Substitutions in a nanobody against a Microbacterium helix-turn-helix transcriptional regulator

Target, a helix-turn-helix transcriptional regulator from Microbacterium (possibly a single domain): MTTQLNDTGLALGARVRVARVASGMKQSELAAECGVSRAAIGQWEAGLTEPSASKMFAIARATNQPLDWFAEGLDSVTVRPKRLELPTF

Starting nanobody, numbered sequentially along the chain: QVQLQESGGGLVQAGGSLRLSCAASGTDIRFNAMGWYRQAPGKEREFVAAITSRGRTNYADSVKGRFTISRDNAKNTVYLQMNSLKPEDTAVYYCAVRAIDPARLTVETYWGQGTQVTVSS

The two are predicted to dock like this:
């Protein structure tokens, strides 16, 4: 079943963002881990674009988050996370 | 269900050292930023040190060069090595973990119960 990219991207993007924040990384640090620009991370997290399969493996490795946890975002209702502060708590 | 238990506090003379430990349960700290805060009587809780899942560290200016945060993912434990202790380091030290609340897609902070560190002159 094909889901509209915007809905799927927002749910998946929110999971990318919370995984990055929980791991304590800045967008630029995750970008370096994935071999992409910081802007690409911002677009993924906002649901404007979707990471390729190879980039999803890189995100999972970089955030120490299981890949299948990201896959649950494909079935989730889109939620916009609260603003988060890093890494000082 | 997330629980943090600090240990290793105690009384130490100025110039001495202590190592604090924080054992976590109910979460796998491989996925989380961890940190230490402290609170002296009559003061607000203040940041001490943090470590990311990749091992990057950040310290309050007042402890840089004296304190070292580290983690042992196999033991699900984070440490704070405190060297060159001063009377002003006297406080209750709290371990903290940032963990995902999947129902809200937010990162929440969970706290331990604290361990007392007292530095005498």
């Amino acid at each position: 079943m094909t889901t509209q990219l915007n809905d799927t991207g927002l749910a998946l993007g929110a999971r990318v963002r919370v995984a990055r924040v929980a791991s304590g990384m800045k967008q630029s640090e995750l970008a370096a881990e994935c071999g992409v620009s910081r802007a690409a991370i911002g677009q993924w997290e906002a649901g404007l674009t979707e990471p390729s399969a190879s980039k999803m493996f890189a995100i999972a490795r970089a955030t120490n988050q299981p890949l299948d946890w990201f896959a649950e975002g494909l079935d989730s209702v889109t939620v916009r996370p609260k603003r988060l502060e890093l890494p000082t708590f | 269900q997330v629980q943090l238990q600090e240990s290793g506090g105690g009384l130490v003379q100025a110039g001495g050292s202590l190592r604090l430990s924080c054992a976590a349960s109910g979460t796998d700290i491989r996925f989380n930023a961890m940190g230490w805060y402290r609170q002296a009587p009559g003061k607000e809780r203040e940041f001490v040190a943090a470590i990311t899942s990749r091992g990057r560290t950040n310290y309050a200016d007042s402890v840089k060069g004296r304190f070292t945060i580290s983690r042992d993912n196999a033991k699900n434990t984070v440490y704070l090595q405190m060297n060159s202790l001063k009377p002003e380091d006297t406080a209750v030290y709290y371990c903290a973990v940032r963990a995902i609340d999947p129902a809200r897609l937010t990162v929440e902070t969970y706290w331990g119960q604290g361990t007392q560190v007292t530095v005498s002159s």

All structures and binding effects below are model predictions, and experiments might show otherwise.

1. The first mutant, with I100Q and T109A in CDR3, is expected to be a weaker binder than the starting design, which remains the incumbent. Ile100 lies against target Val18, Ala19, Ala22, Gln65 and Trp69, whereas Thr109 makes no lasting contact. The mutant cannot be placed reliably on the target. A polar amide on this mostly hydrophobic patch is the likelier cause, although the substitutions are not tested separately.

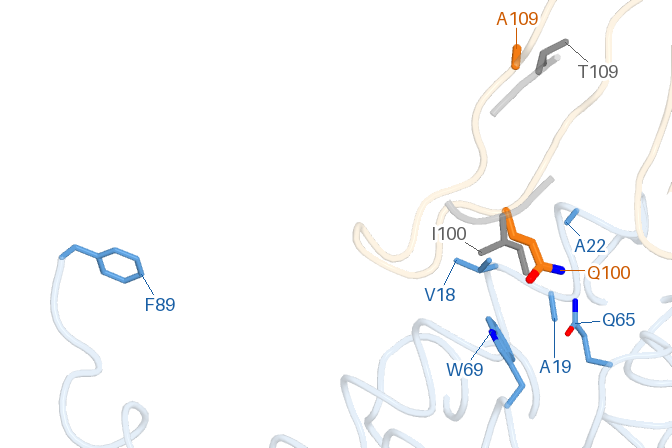
The I100Q/T109A mutant near target Val18, Ala19, Ala22 and Trp69, with old side chains gray, new ones orange and target residues blue. These views use one predicted model apiece and draw its polar contacts as dashes; the text follows the consensus of the predictions, so the two can differ.

2. With A33L in CDR1 and S53F in CDR2, computed binding goes down, and the incumbent stays. Ala33 and Ser53 form main-chain hydrogen bonds with target Ala22 and Ser23, respectively, at the end of a helix. No dependable binding mode emerges for the mutant. Such bonds require the chains to approach closely, which a branched leucine or a phenyl ring may hinder.

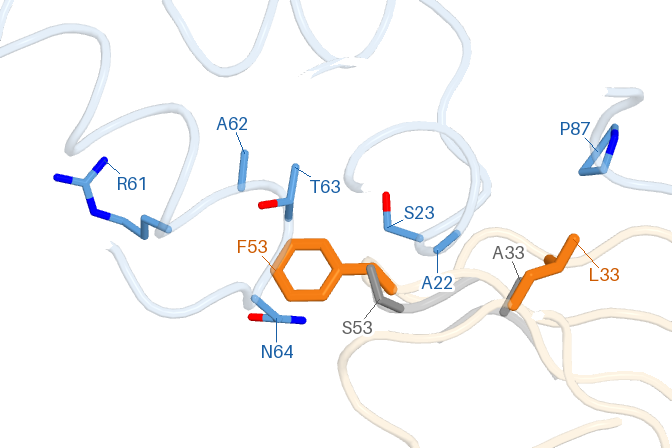
A33L and S53F overlaid on the incumbent's pose, near target Ala22 and Ser23.

3. Pairing A33L with R54Y in CDR2 is computed to be unfavorable, so neither is kept. Arg54 rests on target Met25 and Glu33 and forms a salt bridge with the latter, which neutral tyrosine cannot do. The mutant's placement is uncertain. Lost charge pairing could be responsible, but so could Leu33, which is shared with the previous mutant.

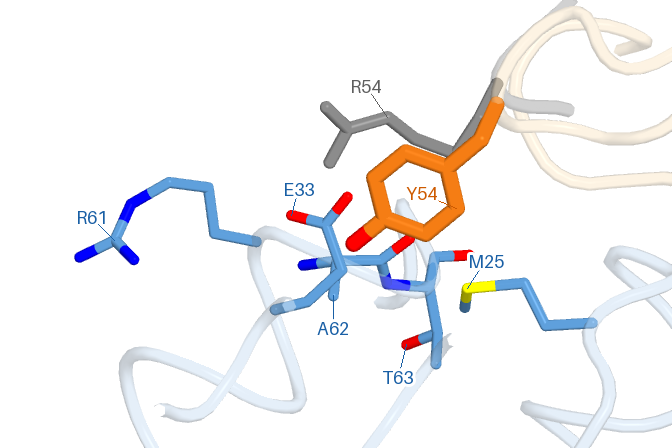
R54Y overlaid on the incumbent's pose, near target Met25 and Glu33.

4. T52S in CDR2 and R98F in CDR3 are together expected to enhance affinity, and this mutant becomes the incumbent. Ser52 touches target Gly24 just as threonine does. Where Arg98 meets only the target's C-terminal Phe89, Phe98 reaches both Pro87 and Phe89. An aromatic ring plausibly suits these nonpolar neighbors better than a charged group, though a contribution from Ser52 cannot be excluded.

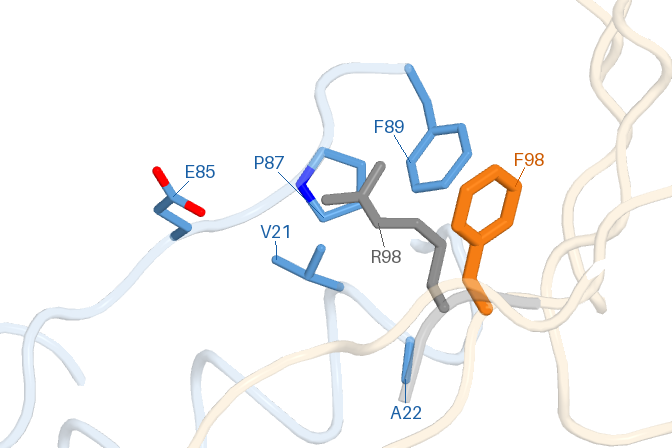
R98F with target Val21, Ala22, Glu85, Pro87 and Phe89.

5. Predicted binding is essentially unchanged by F31H in CDR1 and P102L in CDR3, and the incumbent is retained. Phe31 sits against target Thr63 and Asn64, while His31 contacts only Asn64 but adds a hydrogen bond to it. Leu102 settles onto target Trp69, which proline merely grazes. Elsewhere, binder Phe47 and Ala50 gain contact with target Pro87, and binder Asn58 hydrogen-bonds to the main chain of target Thr88. However, Phe98 leaves target Phe89 and Ile100 leaves target Gln65, so gains and losses may cancel.

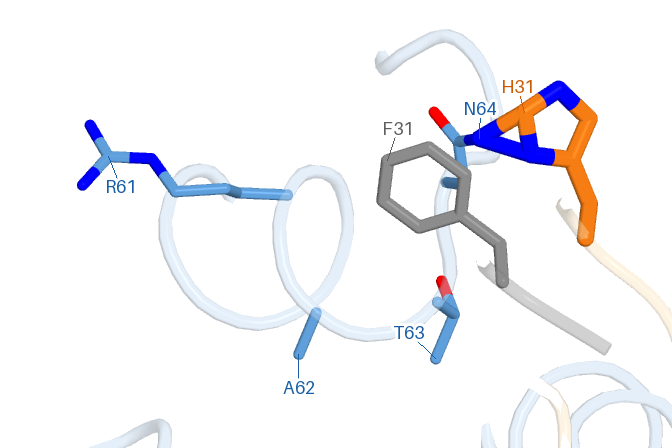
F31H with target Arg61, Ala62, Thr63 and Asn64.

6. The mutant with F31P and A33R in CDR1 and the reversion S52T in CDR2 is expected to be a much stronger binder, and all three are carried forward. Pro31 keeps the contact with target Asn64 but not Thr63. Arg33 preserves the main-chain bond to target Ala22 and lies against Gly24 instead of Phe89, while Thr52 also stays on Gly24. The nanobody shifts, bringing its Arg30 onto target Asn64 and its Leu105 onto target Ala14 and Val18. Binder Arg56 no longer sits near the like-charged target Lys26, and the contacts of binder Ala50 with target Phe89 and binder Arg54 with target Met25 disappear. Proline may stiffen CDR1 in a shape suited to this arrangement, but no single substitution can be credited. Position 33 evidently can accommodate a long, flexible side chain.

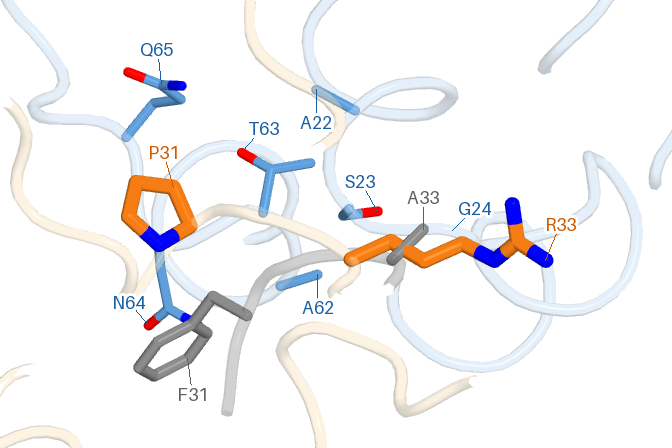
F31P and A33R with target Ala22, Ser23, Gly24 and Asn64.

7. Computed binding goes down sharply with P31T in CDR1 and S53Q in CDR2, leaving the incumbent in place. Pro31 contacts target Asn64, and Ser53 fits against target Ser23 while bonding to its main chain. The mutant has no well-defined position on the target. Threonine may loosen CDR1, and glutamine, like phenylalanine earlier, may be too large for position 53.

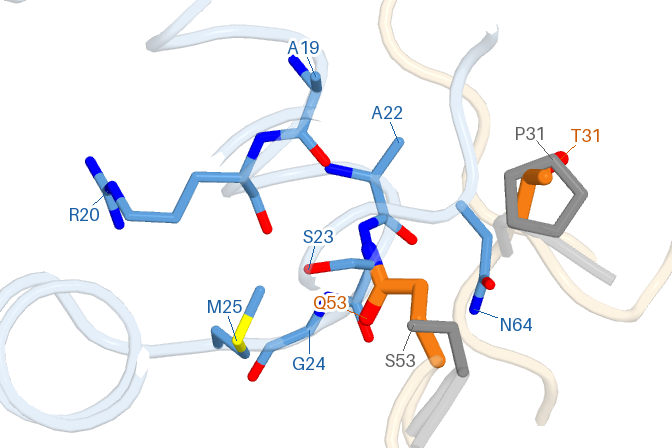
P31T and S53Q overlaid on the incumbent's pose, near target Ser23, Gly24 and Asn64.

8. The adjacent CDR2 substitutions S53D and R54Q are expected to reduce affinity greatly and are discarded. In the incumbent, Ser53 engages target Ser23 and Arg54 pairs with target Glu33, but the mutant yields no trustworthy complex. It removes a positive charge and adds a negative one in a loop that faces target Glu29 and Glu33, so poorer charge complementarity is a reasonable explanation.

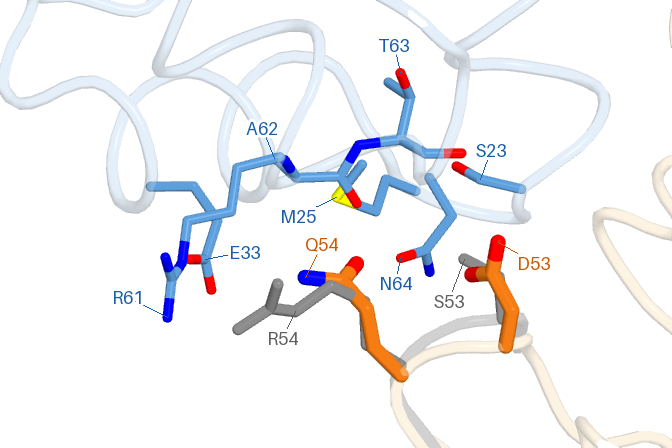
S53D and R54Q overlaid on the incumbent's pose, near target Ser23, Met25 and Glu33.

9. Predicted binding is improved by N32S in CDR1 with N58E in CDR2, giving a new incumbent. Residue 32 only brushes target Ala22 and Ser23 in either form, and residue 58 has no persistent contact before or after, so their own contacts do not explain the result. Elsewhere, binder Pro31 gains a main-chain hydrogen bond with target Ser23, and binder Leu105 reaches target Trp69. The effect may be indirect, through how the loops settle.

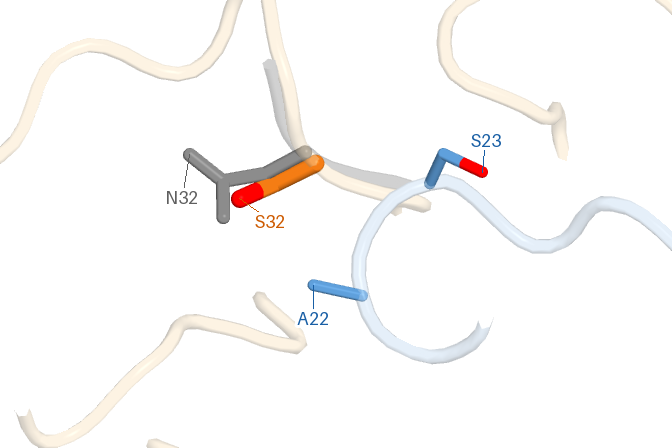
N32S beside target Ala22 and Ser23.

10. Introducing L105D and V107R into CDR3 is computed to be strongly unfavorable, and the incumbent stands. Leu105 covers target Ala14, Arg15, Val18 and Trp69, and Val107 covers target Val18, Val21 and Ala22. The mutant's binding mode is unresolved. Burying charged groups against this largely nonpolar helical surface is probably costly, even with target Arg15 nearby as a possible partner for aspartate.

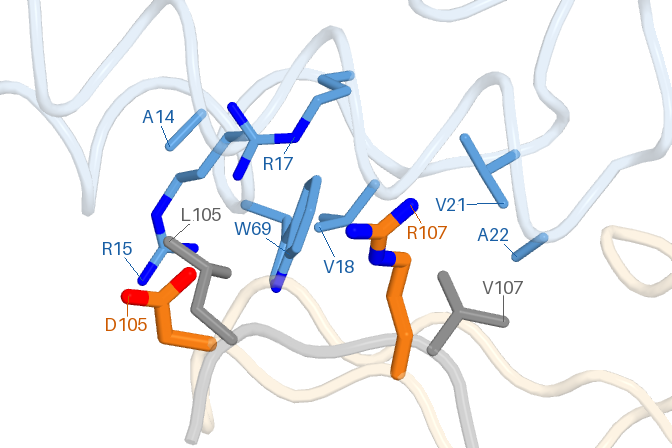
L105D and V107R overlaid on the incumbent's pose, near target Arg15, Val18, Val21 and Trp69.

11. With P31I and the reversion R33A, both in CDR1, predicted binding is reduced, and neither is adopted. Ile31 touches target Asn64 and Gln65 but lacks proline's main-chain bond to target Ser23. Ala33 still bonds to target Ala22 but no longer reaches Gly24, and binder Arg30 loses its contact with target Asn64. These losses suggest that Pro31, Arg33 or both help seat CDR1 against the target's loops.

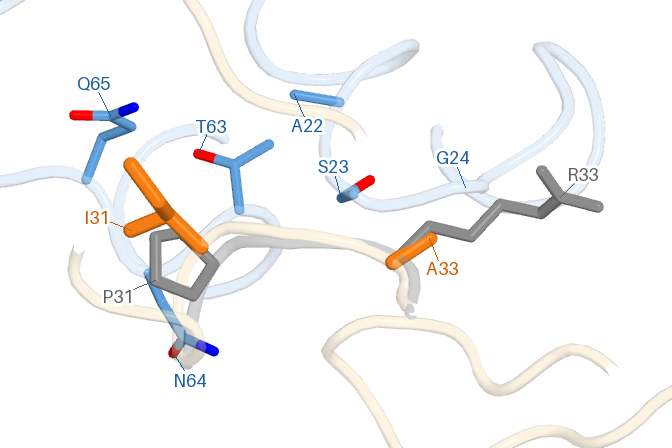
P31I and R33A with target Ala22, Ser23, Gly24, Asn64 and Gln65.

12. A mutant carrying S32H in CDR1 and I100N in CDR3 is expected to be a far weaker binder and does not replace the incumbent. Ser32 is only marginally in contact with target Ala22 and Ser23, whereas Ile100 nestles against target Val18, Ala22 and Trp69. No reliable placement is found. As with Gln100, an amide probably suits this hydrophobic patch poorly, though the bulkier His32 could also disturb CDR1.

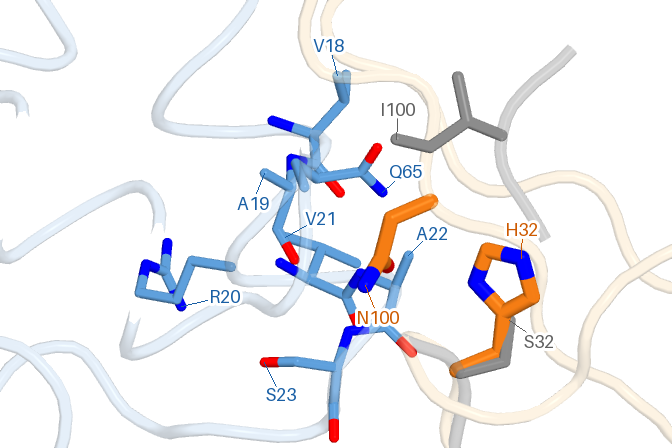
S32H and I100N overlaid on the incumbent's pose, near target Val18, Ala22 and Ser23.

13. For S32G in CDR1 with T106S in CDR3, computed binding goes down steeply, and the incumbent is kept. Ser32 only skims target Ala22 and Ser23, and Thr106 only skims target Val18, yet the mutant has no settled position. The contacts do not account for so large an effect. Glycine and the unbranched serine may leave their loops too flexible.

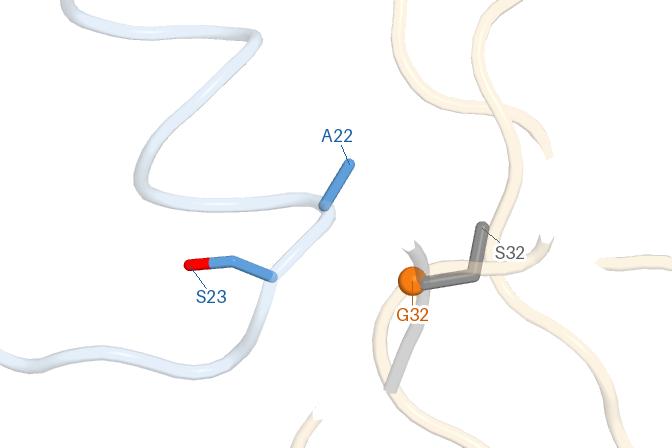
S32G overlaid on the incumbent's pose, beside target Ala22 and Ser23.

14. R33A, T52S and V107P, one in each CDR, are expected to reduce affinity substantially, so none is retained. Arg33 and Thr52 both contact target Gly24, and Val107 lies on target Val18, Val21 and Ala22. The mutant's arrangement is uncertain. Ala33 and Ser52 both occur in earlier, well-defined complexes, which points toward proline distorting CDR3, although the two shorter side chains may also loosen the fit at Gly24.

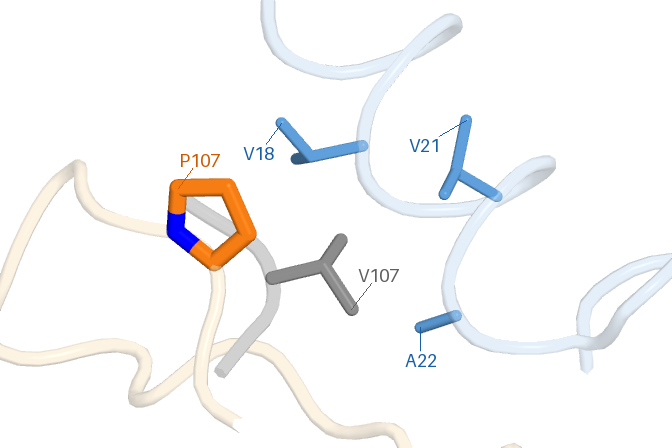
V107P overlaid on the incumbent's pose, near target Val18, Val21 and Ala22.

15. Predicted binding is greatly reduced by P31I in CDR1 with V107I in CDR3, and the incumbent remains. Pro31 engages target Ser23 and Asn64, while Val107 fits against target Val18, Val21 and Ala22. The mutant cannot be positioned with confidence. Ile31 still permits a defined complex in mutant 11, so the extra carbon at position 107 may crowd the helix, though the two mutants also differ at position 33.

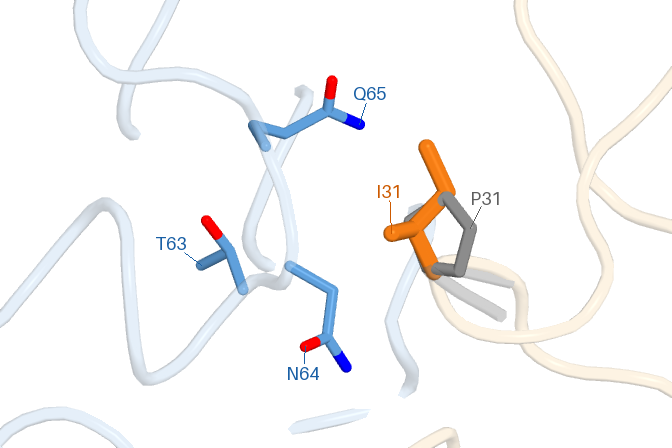
P31I overlaid on the incumbent's pose, near target Thr63, Asn64 and Gln65.

16. Combining P31I in CDR1, T52S in CDR2 and F98R in CDR3 is computed to be highly unfavorable, and the incumbent is unchanged. Pro31 contacts target Ser23 and Asn64, Thr52 contacts target Gly24, and Phe98 now scarcely reaches target Ala22. No credible binding mode results. Every mutant that replaces Pro31 has lower predicted binding, which implicates the loss of proline, but each carries other substitutions as well.

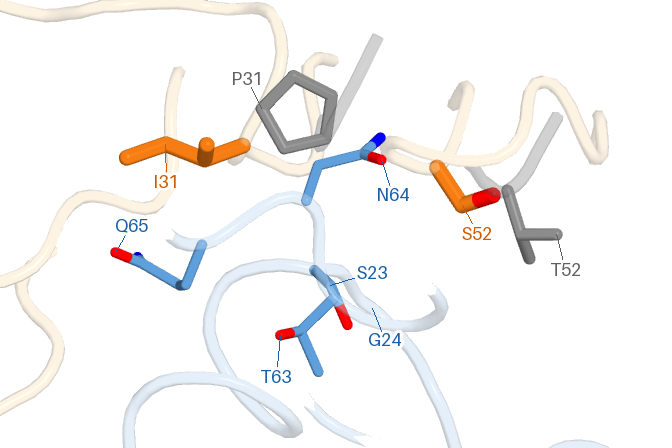
P31I and T52S with target Ser23, Gly24, Thr63, Asn64 and Gln65.

The best design overall is mutant 9, which differs from the start by F31P, N32S, A33R, N58E and R98F. It is expected to be a much stronger binder than the starting nanobody, and its interface is modelled with confidence.

Final sequence: QVQLQESGGGLVQAGGSLRLSCAASGTDIRPSRMGWYRQAPGKEREFVAAITSRGRTEYADSVKGRFTISRDNAKNTVYLQMNSLKPEDTAVYYCAVFAIDPARLTVETYWGQGTQVTVSS

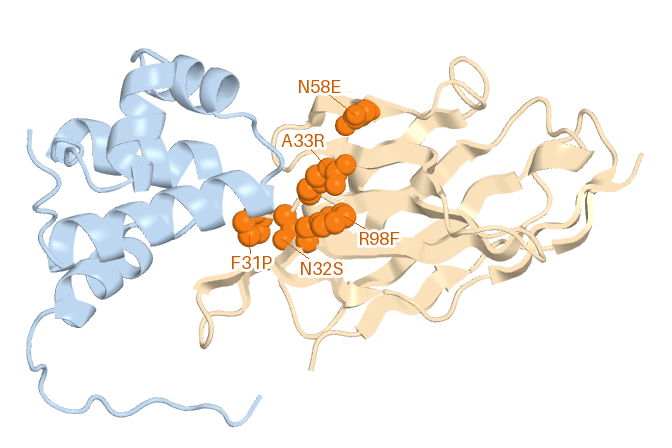
The whole final complex, with the target pale blue, the binder pale orange and side chains that differ from the start as orange spheres.

For this target, the predictions favor aliphatic CDR3 residues (Ile100, Leu105 and Val107) over the helical surface formed by target Ala14, Val18, Val21, Ala22 and Trp69. They also favor a close fit to target Ala22, Ser23 and Gly24, with main-chain hydrogen bonds from binder Pro31, Arg33 and a small Ser53, supported by Thr52. Binder Arg30 and Pro31 hold target Asn64, while positively charged binder Arg54 and Arg56 pair with target Glu33 and Glu29, respectively. Ser32, Glu58 and Phe98 accompany predicted gains despite little direct contact in the final complex.

Because every mutant combines substitutions, the cautions are inferences. The predictions disfavor polar or charged residues on the hydrophobic patch, proline or isoleucine at binder position 107, bulky or acidic residues at 53, leucine at 33, histidine or glycine at 32, and the loss of Pro31 or of the charge at 54.